Target, an ABM domain-containing protein from Aureimonas: MLHLIASLRIKPGTGAKVVAAATPCILATRREEGCLRYEMFIDPMDETNVVFVEEWENRELLGRHIETPHVAAWHAAGKPYILSEKVEVIYPERTELLSS

Starting binder, a nanobody numbered sequentially along its chain: QVQLVETGGGLVQAGGSLRLSCAASGRAFRYYAIAWFRQAPGTEREFVALIYPDGDTYYADSVKGRFVISRDNDKNMAYLQMNSLKSEDTAIYYCGASPFLFGSSAYNPNNYQYWGQGTQVTVSS

Structure prediction before any mutation:
């Protein structure tokens, strides 16, 4: 099991367009094998700061996700509005659940 | 799981042309952005040209109007046509591939996961 954090900087005022561009990808991704979490968040204190928080069963299933038409469509539709990104794949040594 | 091999480098006179090829192995090529970077001795690897899966292209200012990047997704190939070559274009040229590239992130070589071995281009006066 692995986590993925995709941090995006978007053009000011384009949040609704980014949401519209990402929505088909989010819905399709949540139906994929191995997708345990796929959520998009916008920072309420900085509308240009957008984050995807994801969890995947393994690296192979994440790899299949990257090579899907819905991810390709998201990249093409999002390009006009996204200034930069950072994508981190995190392999935890352990996970401690403090509450739930 | 993308392996990249550059070919087409060599020695050419200033004002001449070369065509570089980047052959990819793996059926995933159509989902990857492909970029060319170059590195001269004693310098950092610098962005040259980029082509997205949908065919959109971007170029460094230093090569605009002289270089043309293209791709053939059916053949898993990307190409860099280099025209009107100058001595300043002398470098090792690398192709890189990455699925996650928006905006200025595409110009940073550290954001590319897959690289070829490089091909030498030498432009003589």
């Amino acid at each position: 099991m692995l986590h993925l954090i995709a941090s995006l900087r978007i053009k000011p005022g384009t949040g609704a367009k980014v949401v519209a561009a990402a929505t088909p990808c989010i819905l399709a991704t949540r139906r994929e094998e191995g997708c345990l979490r796929y959520e998009m968040f916008i920072d309420p204190m900085d509308e240009t700061n957008v984050v995807f928080v994801e969890e995947w069963e393994n690296r192979e299933l994440l790899g299949r996700h990257i090579e899907t038409p819905h991810v390709a469509a998201w990249h093409a539709a999002g390009k006009p509005y996204i200034l930069s990104e950072k994508v981190e794949v995190i392999y935890p040594e352990r996970t401690e659940l403090l509450s739930s | 799981q993308v392996q990249l091999v550059e070919t087409g480098g060599g020695l050419v006179q200033a004002g001449g042309s070369l065509r570089l090829s980047c052959a990819a192995s793996g059926r995933a090529f159509r989902y990857y952005a492909i970029a060319w970077f170059r590195q001269a001795p004693g310098t950092e690897r610098e962005f040259v040209a980029l082509i997205y899966p949908d065919g959109d292209t971007y170029y460094a200012d230093s090569v605009k109007g002289r270089f043309v990047i293209s791709r053939d997704n059916d053949k898993n190939m990307a190409y860099l046509q280099m025209n009107s070559l100058k001595s300043e274009d002398t470098a090792i040229y690398y192709c890189g591939a990455s699925p996650f590239l928006f905006g200025s992130s595409a110009y940073n070589p550290n954001n590319y996961q897959y690289w070829g071995q490089g091909t030498q281009v030498t432009v003589s006066s």

The site spans a helical stretch of the target, from I66 to K79, and the loop and strand that follow. The binder's CDR1 gathers around target E67, and its CDR2 meets target K79. CDR3 lies against the helical surface and hydrogen-bonds to the strand at target L83 and E85. All structures and shifts in binding described here are computed, and none has been measured.

## Design 1: F100R + F102E

In the binder's CDR3, F100 rests on target I66 and H75, while F102 sits among target W74, H75, G78, K79, I82 and E85. F100R + F102E is predicted to be strongly deleterious, and no reliable pose emerges. Charged side chains are probably costly to bury where nonpolar rings fitted.

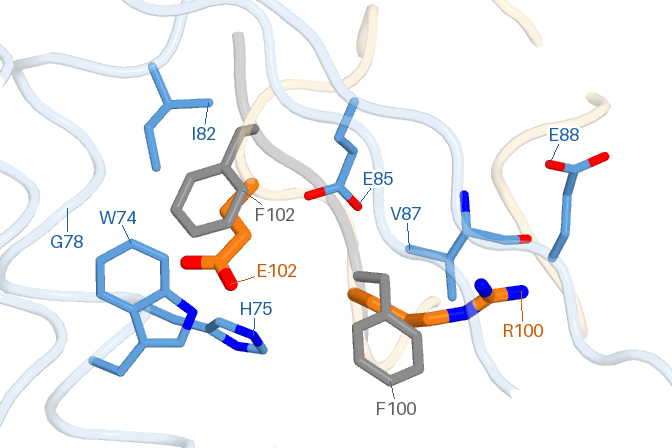
F100R + F102E overlaid on the earlier pose, with old side chains gray, new ones orange and target residues, including W74, H75 and I82, blue. The close-ups each come from a single predicted structure, whose polar contacts are dashed; the description keeps to bonds found in a majority of the models.

## Design 2: D56G + F100N

D56G removes a CDR2 salt bridge to target K79, and F100N replaces the ring on target I66 and H75 with a small amide. The design ranks far worse, and its placement is uncertain. Losing either the charge pair or the nonpolar contact could be responsible.

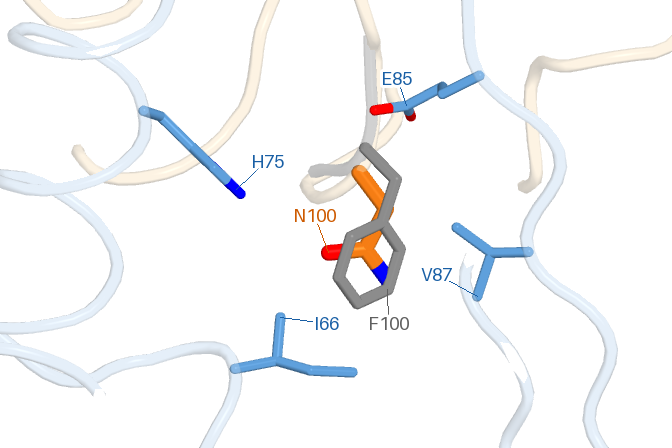
F100N overlaid on the earlier pose, near target I66, H75, E85 and V87.

## Design 3: Y31R + F100W

Y31R replaces a CDR1 ring lying on target E67, T68 and A72, and F100W enlarges the one on I66 and H75. The pair is expected to hurt. W100 keeps both partners, while R31 hydrogen-bonds to the E67 backbone and touches P69 but leaves T68 and A72. The new bond may not repay the lost packing.

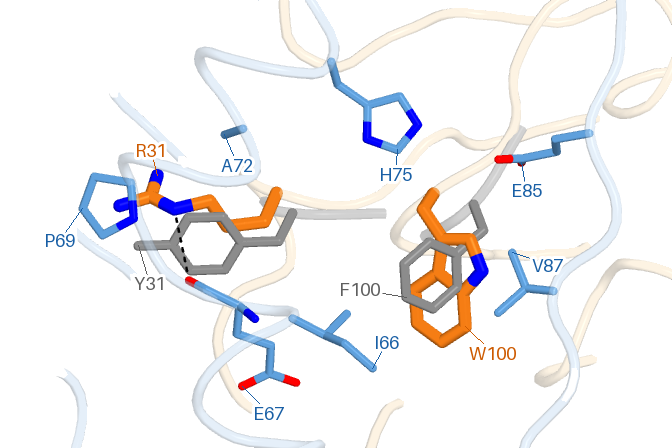
Y31R + F100W with target I66, E67, P69, A72 and H75.

## Design 4: A28K + L101Y

Binder A28 touches target E67, and L101 makes a backbone hydrogen bond to target E85. A28K + L101Y is predicted to be beneficial and becomes the running best.

Y101 keeps that bond and both packs against and hydrogen-bonds to target H75, which binder F100 releases. Binder F102 gains a backbone bond to E85. K28 still lies against E67, now bringing a positive charge near the acid. The polar ring plausibly suits a histidine better than leucine does, though either change could contribute.

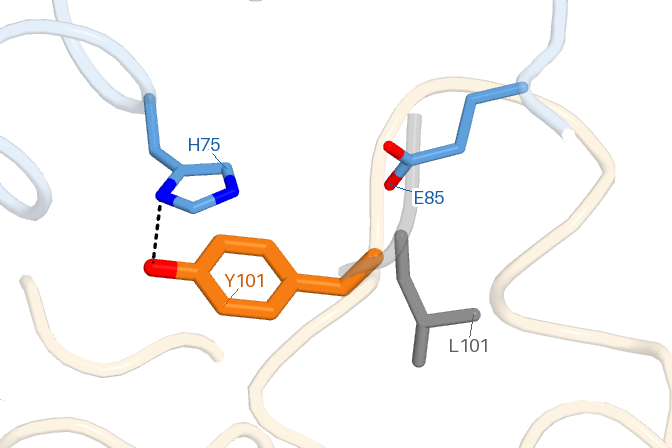
L101Y beside target H75 and E85.

## Design 5: F100Y + F102Y

F100Y + F102Y adds a hydroxyl to each of two binder rings, one now on target I66 and V87, the other between W74 and I82. The result is a much poorer predicted binder, with no dependable pose. A buried hydroxyl needs room and a hydrogen-bond partner, which one or both sites may lack.

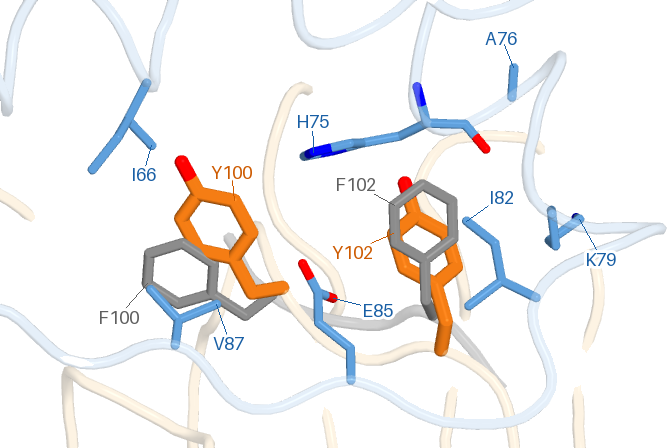
F100Y + F102Y among target I66, H75, K79, I82 and V87.

## Design 6: D56N + G103Q

D56N neutralizes the binder's charge pair with target K79, and G103Q adds a side chain where glycine only grazes target I82, L83 and S84. This ranks far worse, and the complex cannot be modelled with confidence. Glutamine may crowd the strand, compounding the loss of charge.

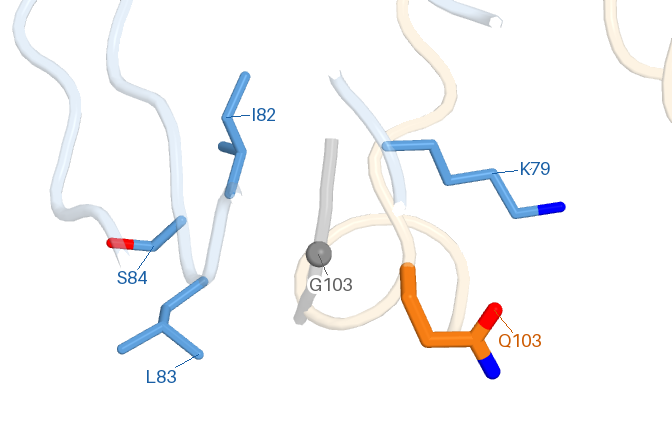
G103Q next to target K79, I82, L83 and S84.

## Design 7: R27Y + Y32N

In the running best, binder R27 forms a salt bridge with target E67, and Y32 hydrogen-bonds to it. R27Y + Y32N is expected to hurt badly. Y27 only brushes E67, N32 holds no lasting contact, and binder K28 slips away too. The glutamate seems to organize CDR1, so removing its partners may loosen the whole loop.

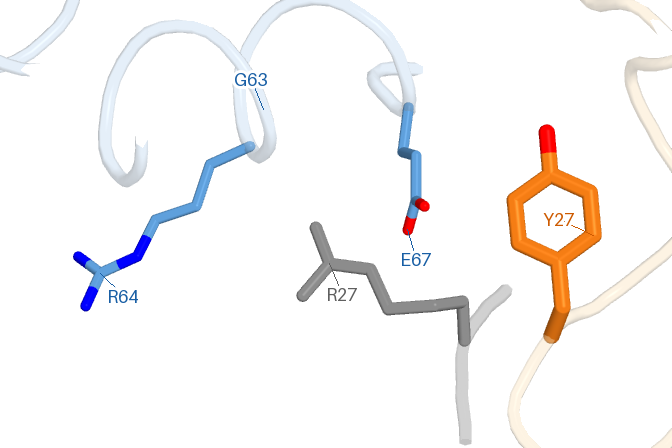
R27Y near target G63, R64 and E67.

## Design 8: Y31S + S104I

Y31S shrinks the binder ring covering target E67, T68, P69 and A72, while S104I replaces a serine bonded to the L83 backbone. The predicted effect is strongly deleterious. S31 hardly reaches E67, and I104 retains only the bond between backbones. Binder P99 also loses its hydrogen bond to target H75, so both ends of the interface appear to suffer.

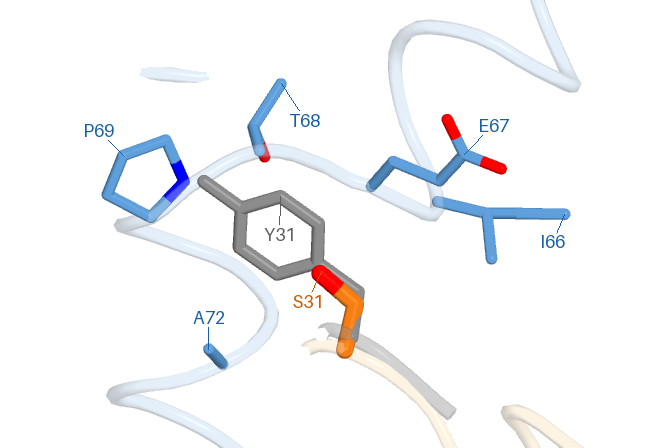
Y31S facing target I66, E67, T68, P69 and A72.

## Design 9: G103A + S105N

Binder G103 skims target I82 to S84, and S105 hydrogen-bonds to the E85 backbone. G103A + S105N ranks far worse. N105 preserves its bond, but A103 makes no steady contact, and binder Y101 and F102 both lose their backbone bonds to E85. The loop may need glycine's small size or flexibility to lie along the strand.

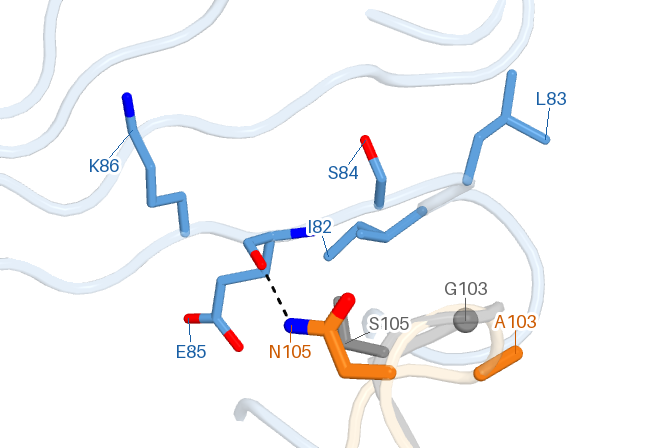
G103A + S105N along target I82 to K86.

## Design 10: K28S + Y31N

K28S + Y31N puts small polar residues in CDR1, where K28 touches target E67 and Y31 covers E67 to P69 and A72. The design is a poorer predicted binder. S28 makes only glancing contact. N31 hydrogen-bonds to the backbone of target I66, E67 and T68, yet covers less surface, and binder P99 loses its bond to H75. Extra hydrogen bonds may gain little where water already supplies them.

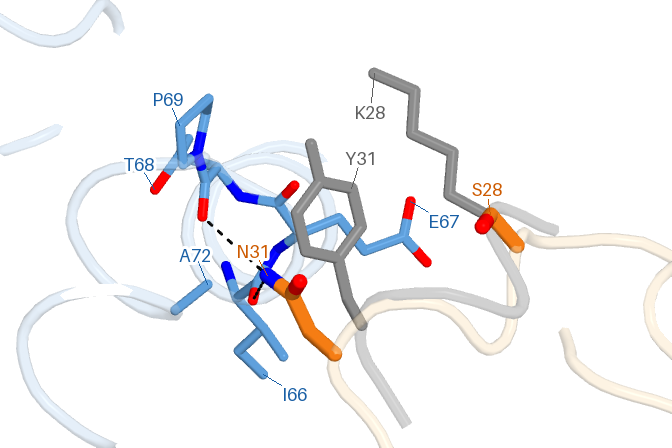
K28S + Y31N beside target I66 to P69 and A72.

## Design 11: Y31N + Y101L

Y31N again replaces the ring spanning target E67 to A72, and Y101L restores leucine where tyrosine engages target H75 and E85. Together they are expected to hurt greatly. N31 bonds only to the E67 backbone, L101 scarcely meets H75 or E85, and binder F100 shifts from V87 toward V71, A72 and H75. The larger drop than in design 10 suggests that Y101 helps seat CDR3, although the two designs also differ at position 28.

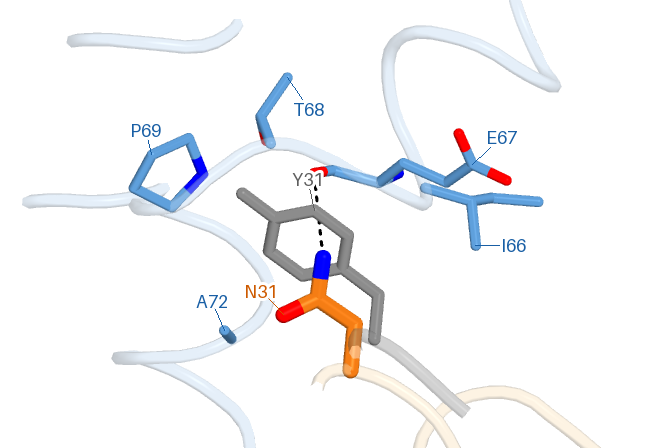
Y31N with target E67, T68, P69 and A72.

## Design 12: Y31W + F102L

Y31W enlarges the binder ring over target E67 and A72, while F102L removes the one lodged among W74, G78 and I82. The design ranks far worse and yields no trustworthy pose. Leucine may underfill that pocket, or tryptophan may be too bulky at 31.

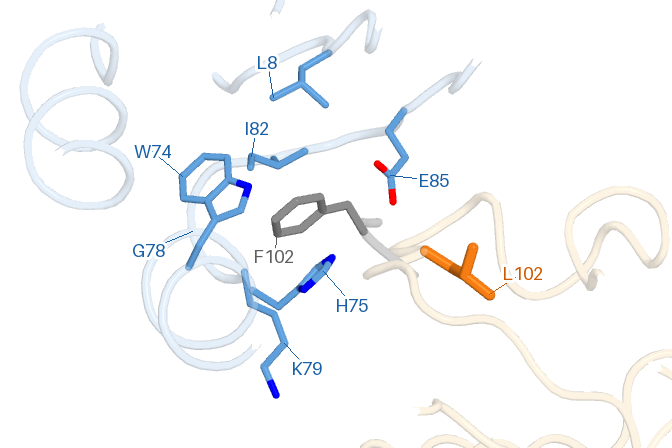
F102L overlaid on the earlier pose, among target L8, W74, H75, G78 and I82.

## Design 13: Y31I + F102W

Y31I puts a branched aliphatic residue in place of the ring over target E67 and A72, and F102W enlarges the ring among W74, G78 and I82. The pair is expected to help, and it joins K28 and Y101 in the running best.

W102 keeps the phenylalanine's packing partners, reaches target L8 and hydrogen-bonds to the H75 backbone. I31 still rests on E67 and A72. Binder K28 and Y101 gain bonds to the backbones of E67 and A76, while Y101 loses its bond to E85 and S104 keeps only its backbone pairing with L83. A fuller pocket is a likely reason for the gain, but the part played by I31 cannot be separated out.

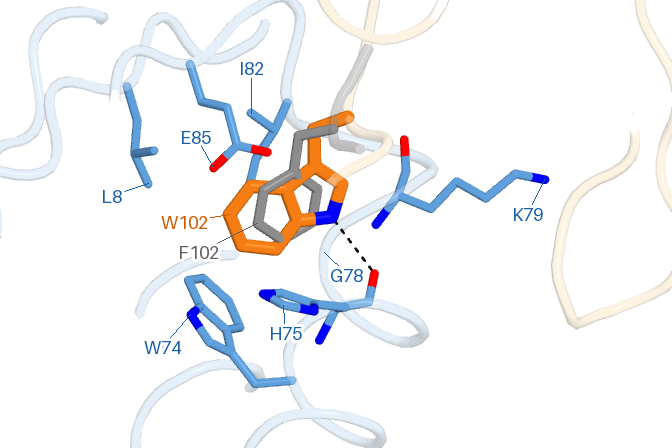
F102W surrounded by target L8, W74, H75, G78, K79, I82 and E85.

## Design 14: Y101W + S105V

Binder Y101 now lies on target H75 and K79 and bonds to the A76 backbone, while S105 bonds to that of E85. Y101W + S105V is predicted to be strongly deleterious. W101 touches H75 and A76 without the hydrogen bond, and V105 has no stable partner. Both changes remove a hydroxyl, and nonpolar bulk seems a poor substitute.

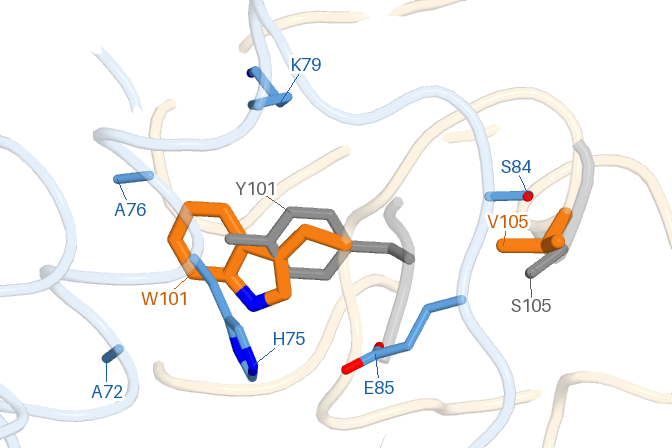
Y101W + S105V near target H75, A76, K79 and E85.

## Design 15: Y52W + W102F

Y52W enlarges the CDR2 ring against target K79, and W102F shrinks the residue that reaches target L8. This ranks far worse. W52 still meets K79, so its contacts explain little. F102 regains a backbone bond to E85 but loses L8 and the bond to H75, and binder Y101 loses its bond to A76. That fits a preference for tryptophan at 102, though W52 may share the cost.

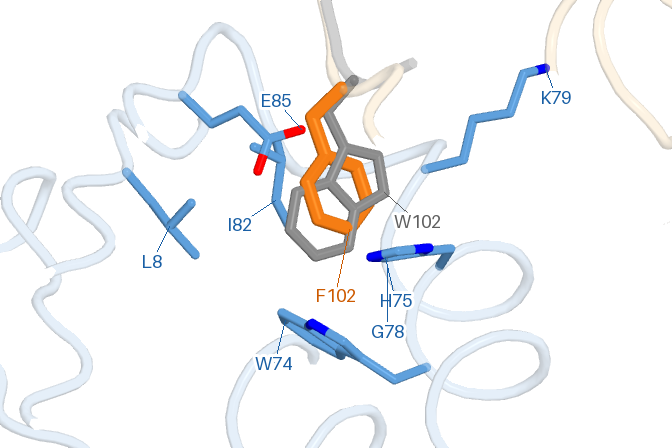
W102F among target L8, W74, H75, G78 and I82.

## Design 16: P99L + S105D

Binder P99 rests on target I66 and bonds through its backbone to H75, and S105 holds the E85 backbone. P99L + S105D gives a far poorer predicted binder with no convincing pose. Leucine may relax a loop shape fixed by proline, and aspartate brings a negative charge toward a glutamate.

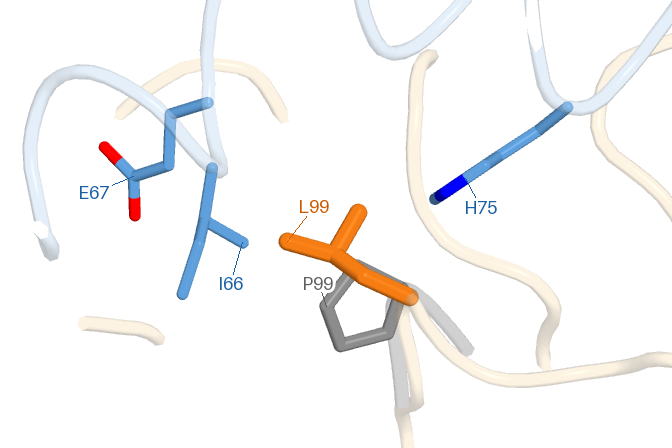
P99L beside target I66, E67 and H75.

## Design 17: Y52S + P99A

Y52S strips away the ring against target K79, and P99A trims the residue on target I66. The pair is expected to hurt severely, and the pose is unresolved. Both changes remove packing surface, and alanine, like leucine, lacks proline's backbone restraint.

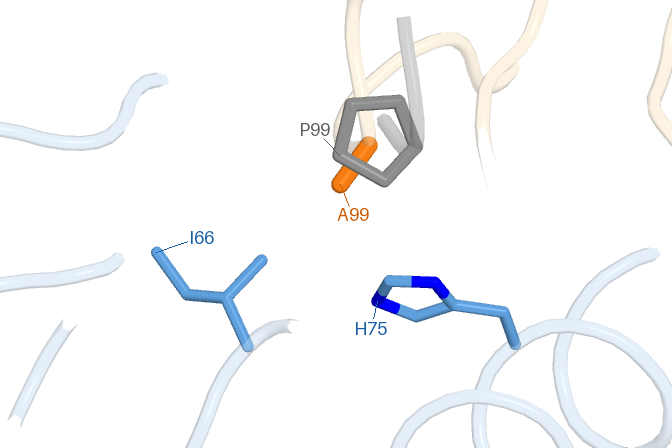
P99A next to target I66 and H75.

## Design 18: D56S + S105D

D56S removes a salt bridge to target K79, while S105D places an acid at the binder position bonded to the E85 backbone. The design ranks far worse, again without a credible pose. It probably gives up an attraction and adds a repulsion.

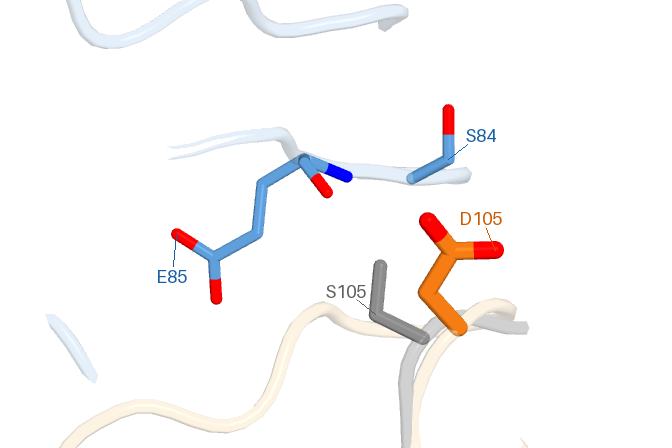
S105D overlaid on the earlier pose, by target S84 and E85.

## Design 19: R27Y + I31S

Binder R27 pairs with the charge of target E67, and I31 lies on E67 and A72. R27Y + I31S is predicted to be deleterious. Both new residues only skim E67, and binder K28 loses its bond to that residue's backbone. Binder Y32 packs against E67 again, apparently without making up the loss.

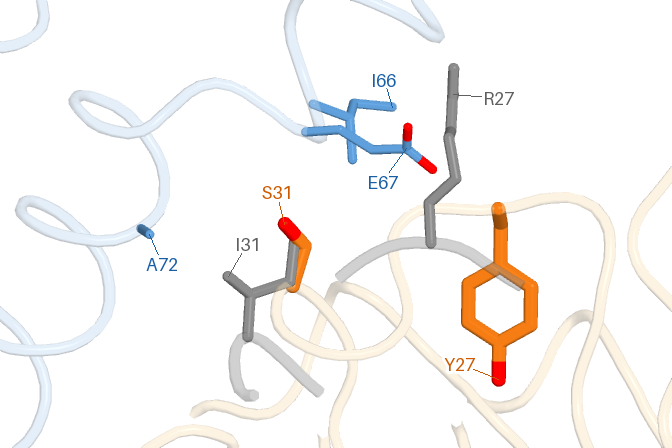
R27Y + I31S near target I66, E67 and A72.

## What the target wants

The overall best is design 13, carrying A28K + Y31I + L101Y + F102W. It is a far better predicted binder than the start, and its interface is modelled with confidence.

Final sequence: QVQLVETGGGLVQAGGSLRLSCAASGRKFRIYAIAWFRQAPGTEREFVALIYPDGDTYYADSVKGRFVISRDNDKNMAYLQMNSLKSEDTAIYYCGASPFYWGSSAYNPNNYQYWGQGTQVTVSS

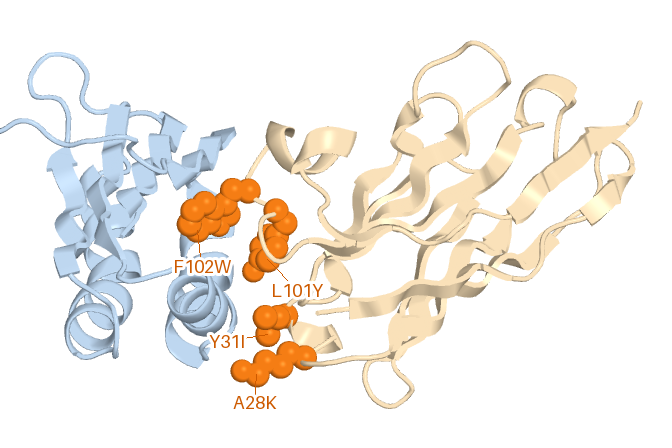
The whole final complex, with the target pale blue, the binder pale orange and side chains that differ from the start as orange spheres.

Because the changes came in pairs, each preference is an inference. In CDR3, the predictions favor tryptophan at 102, filling the pocket lined by target L8, W74, G78 and I82. They favor phenylalanine at 100 against target I66 and V87, and tyrosine at 101 to pack on H75 and bond to the helix backbone. P99 and G103 appear to shape the loop, while serines at 104 and 105 suit the strand at target L83 and E85.

On the flanks, the predictions favor complementary charge. Target E67 takes binder R27 and K28 plus a hydrogen bond from Y32, with nonpolar I31 reaching A72. Target K79 takes binder D54 and D56, with Y52 packed alongside.

The predictions argue against charged or small polar residues at binder positions 100 and 102, serine or asparagine at 31, added bulk at 103, an acid at 105, and giving up the salt bridges to target E67 and K79.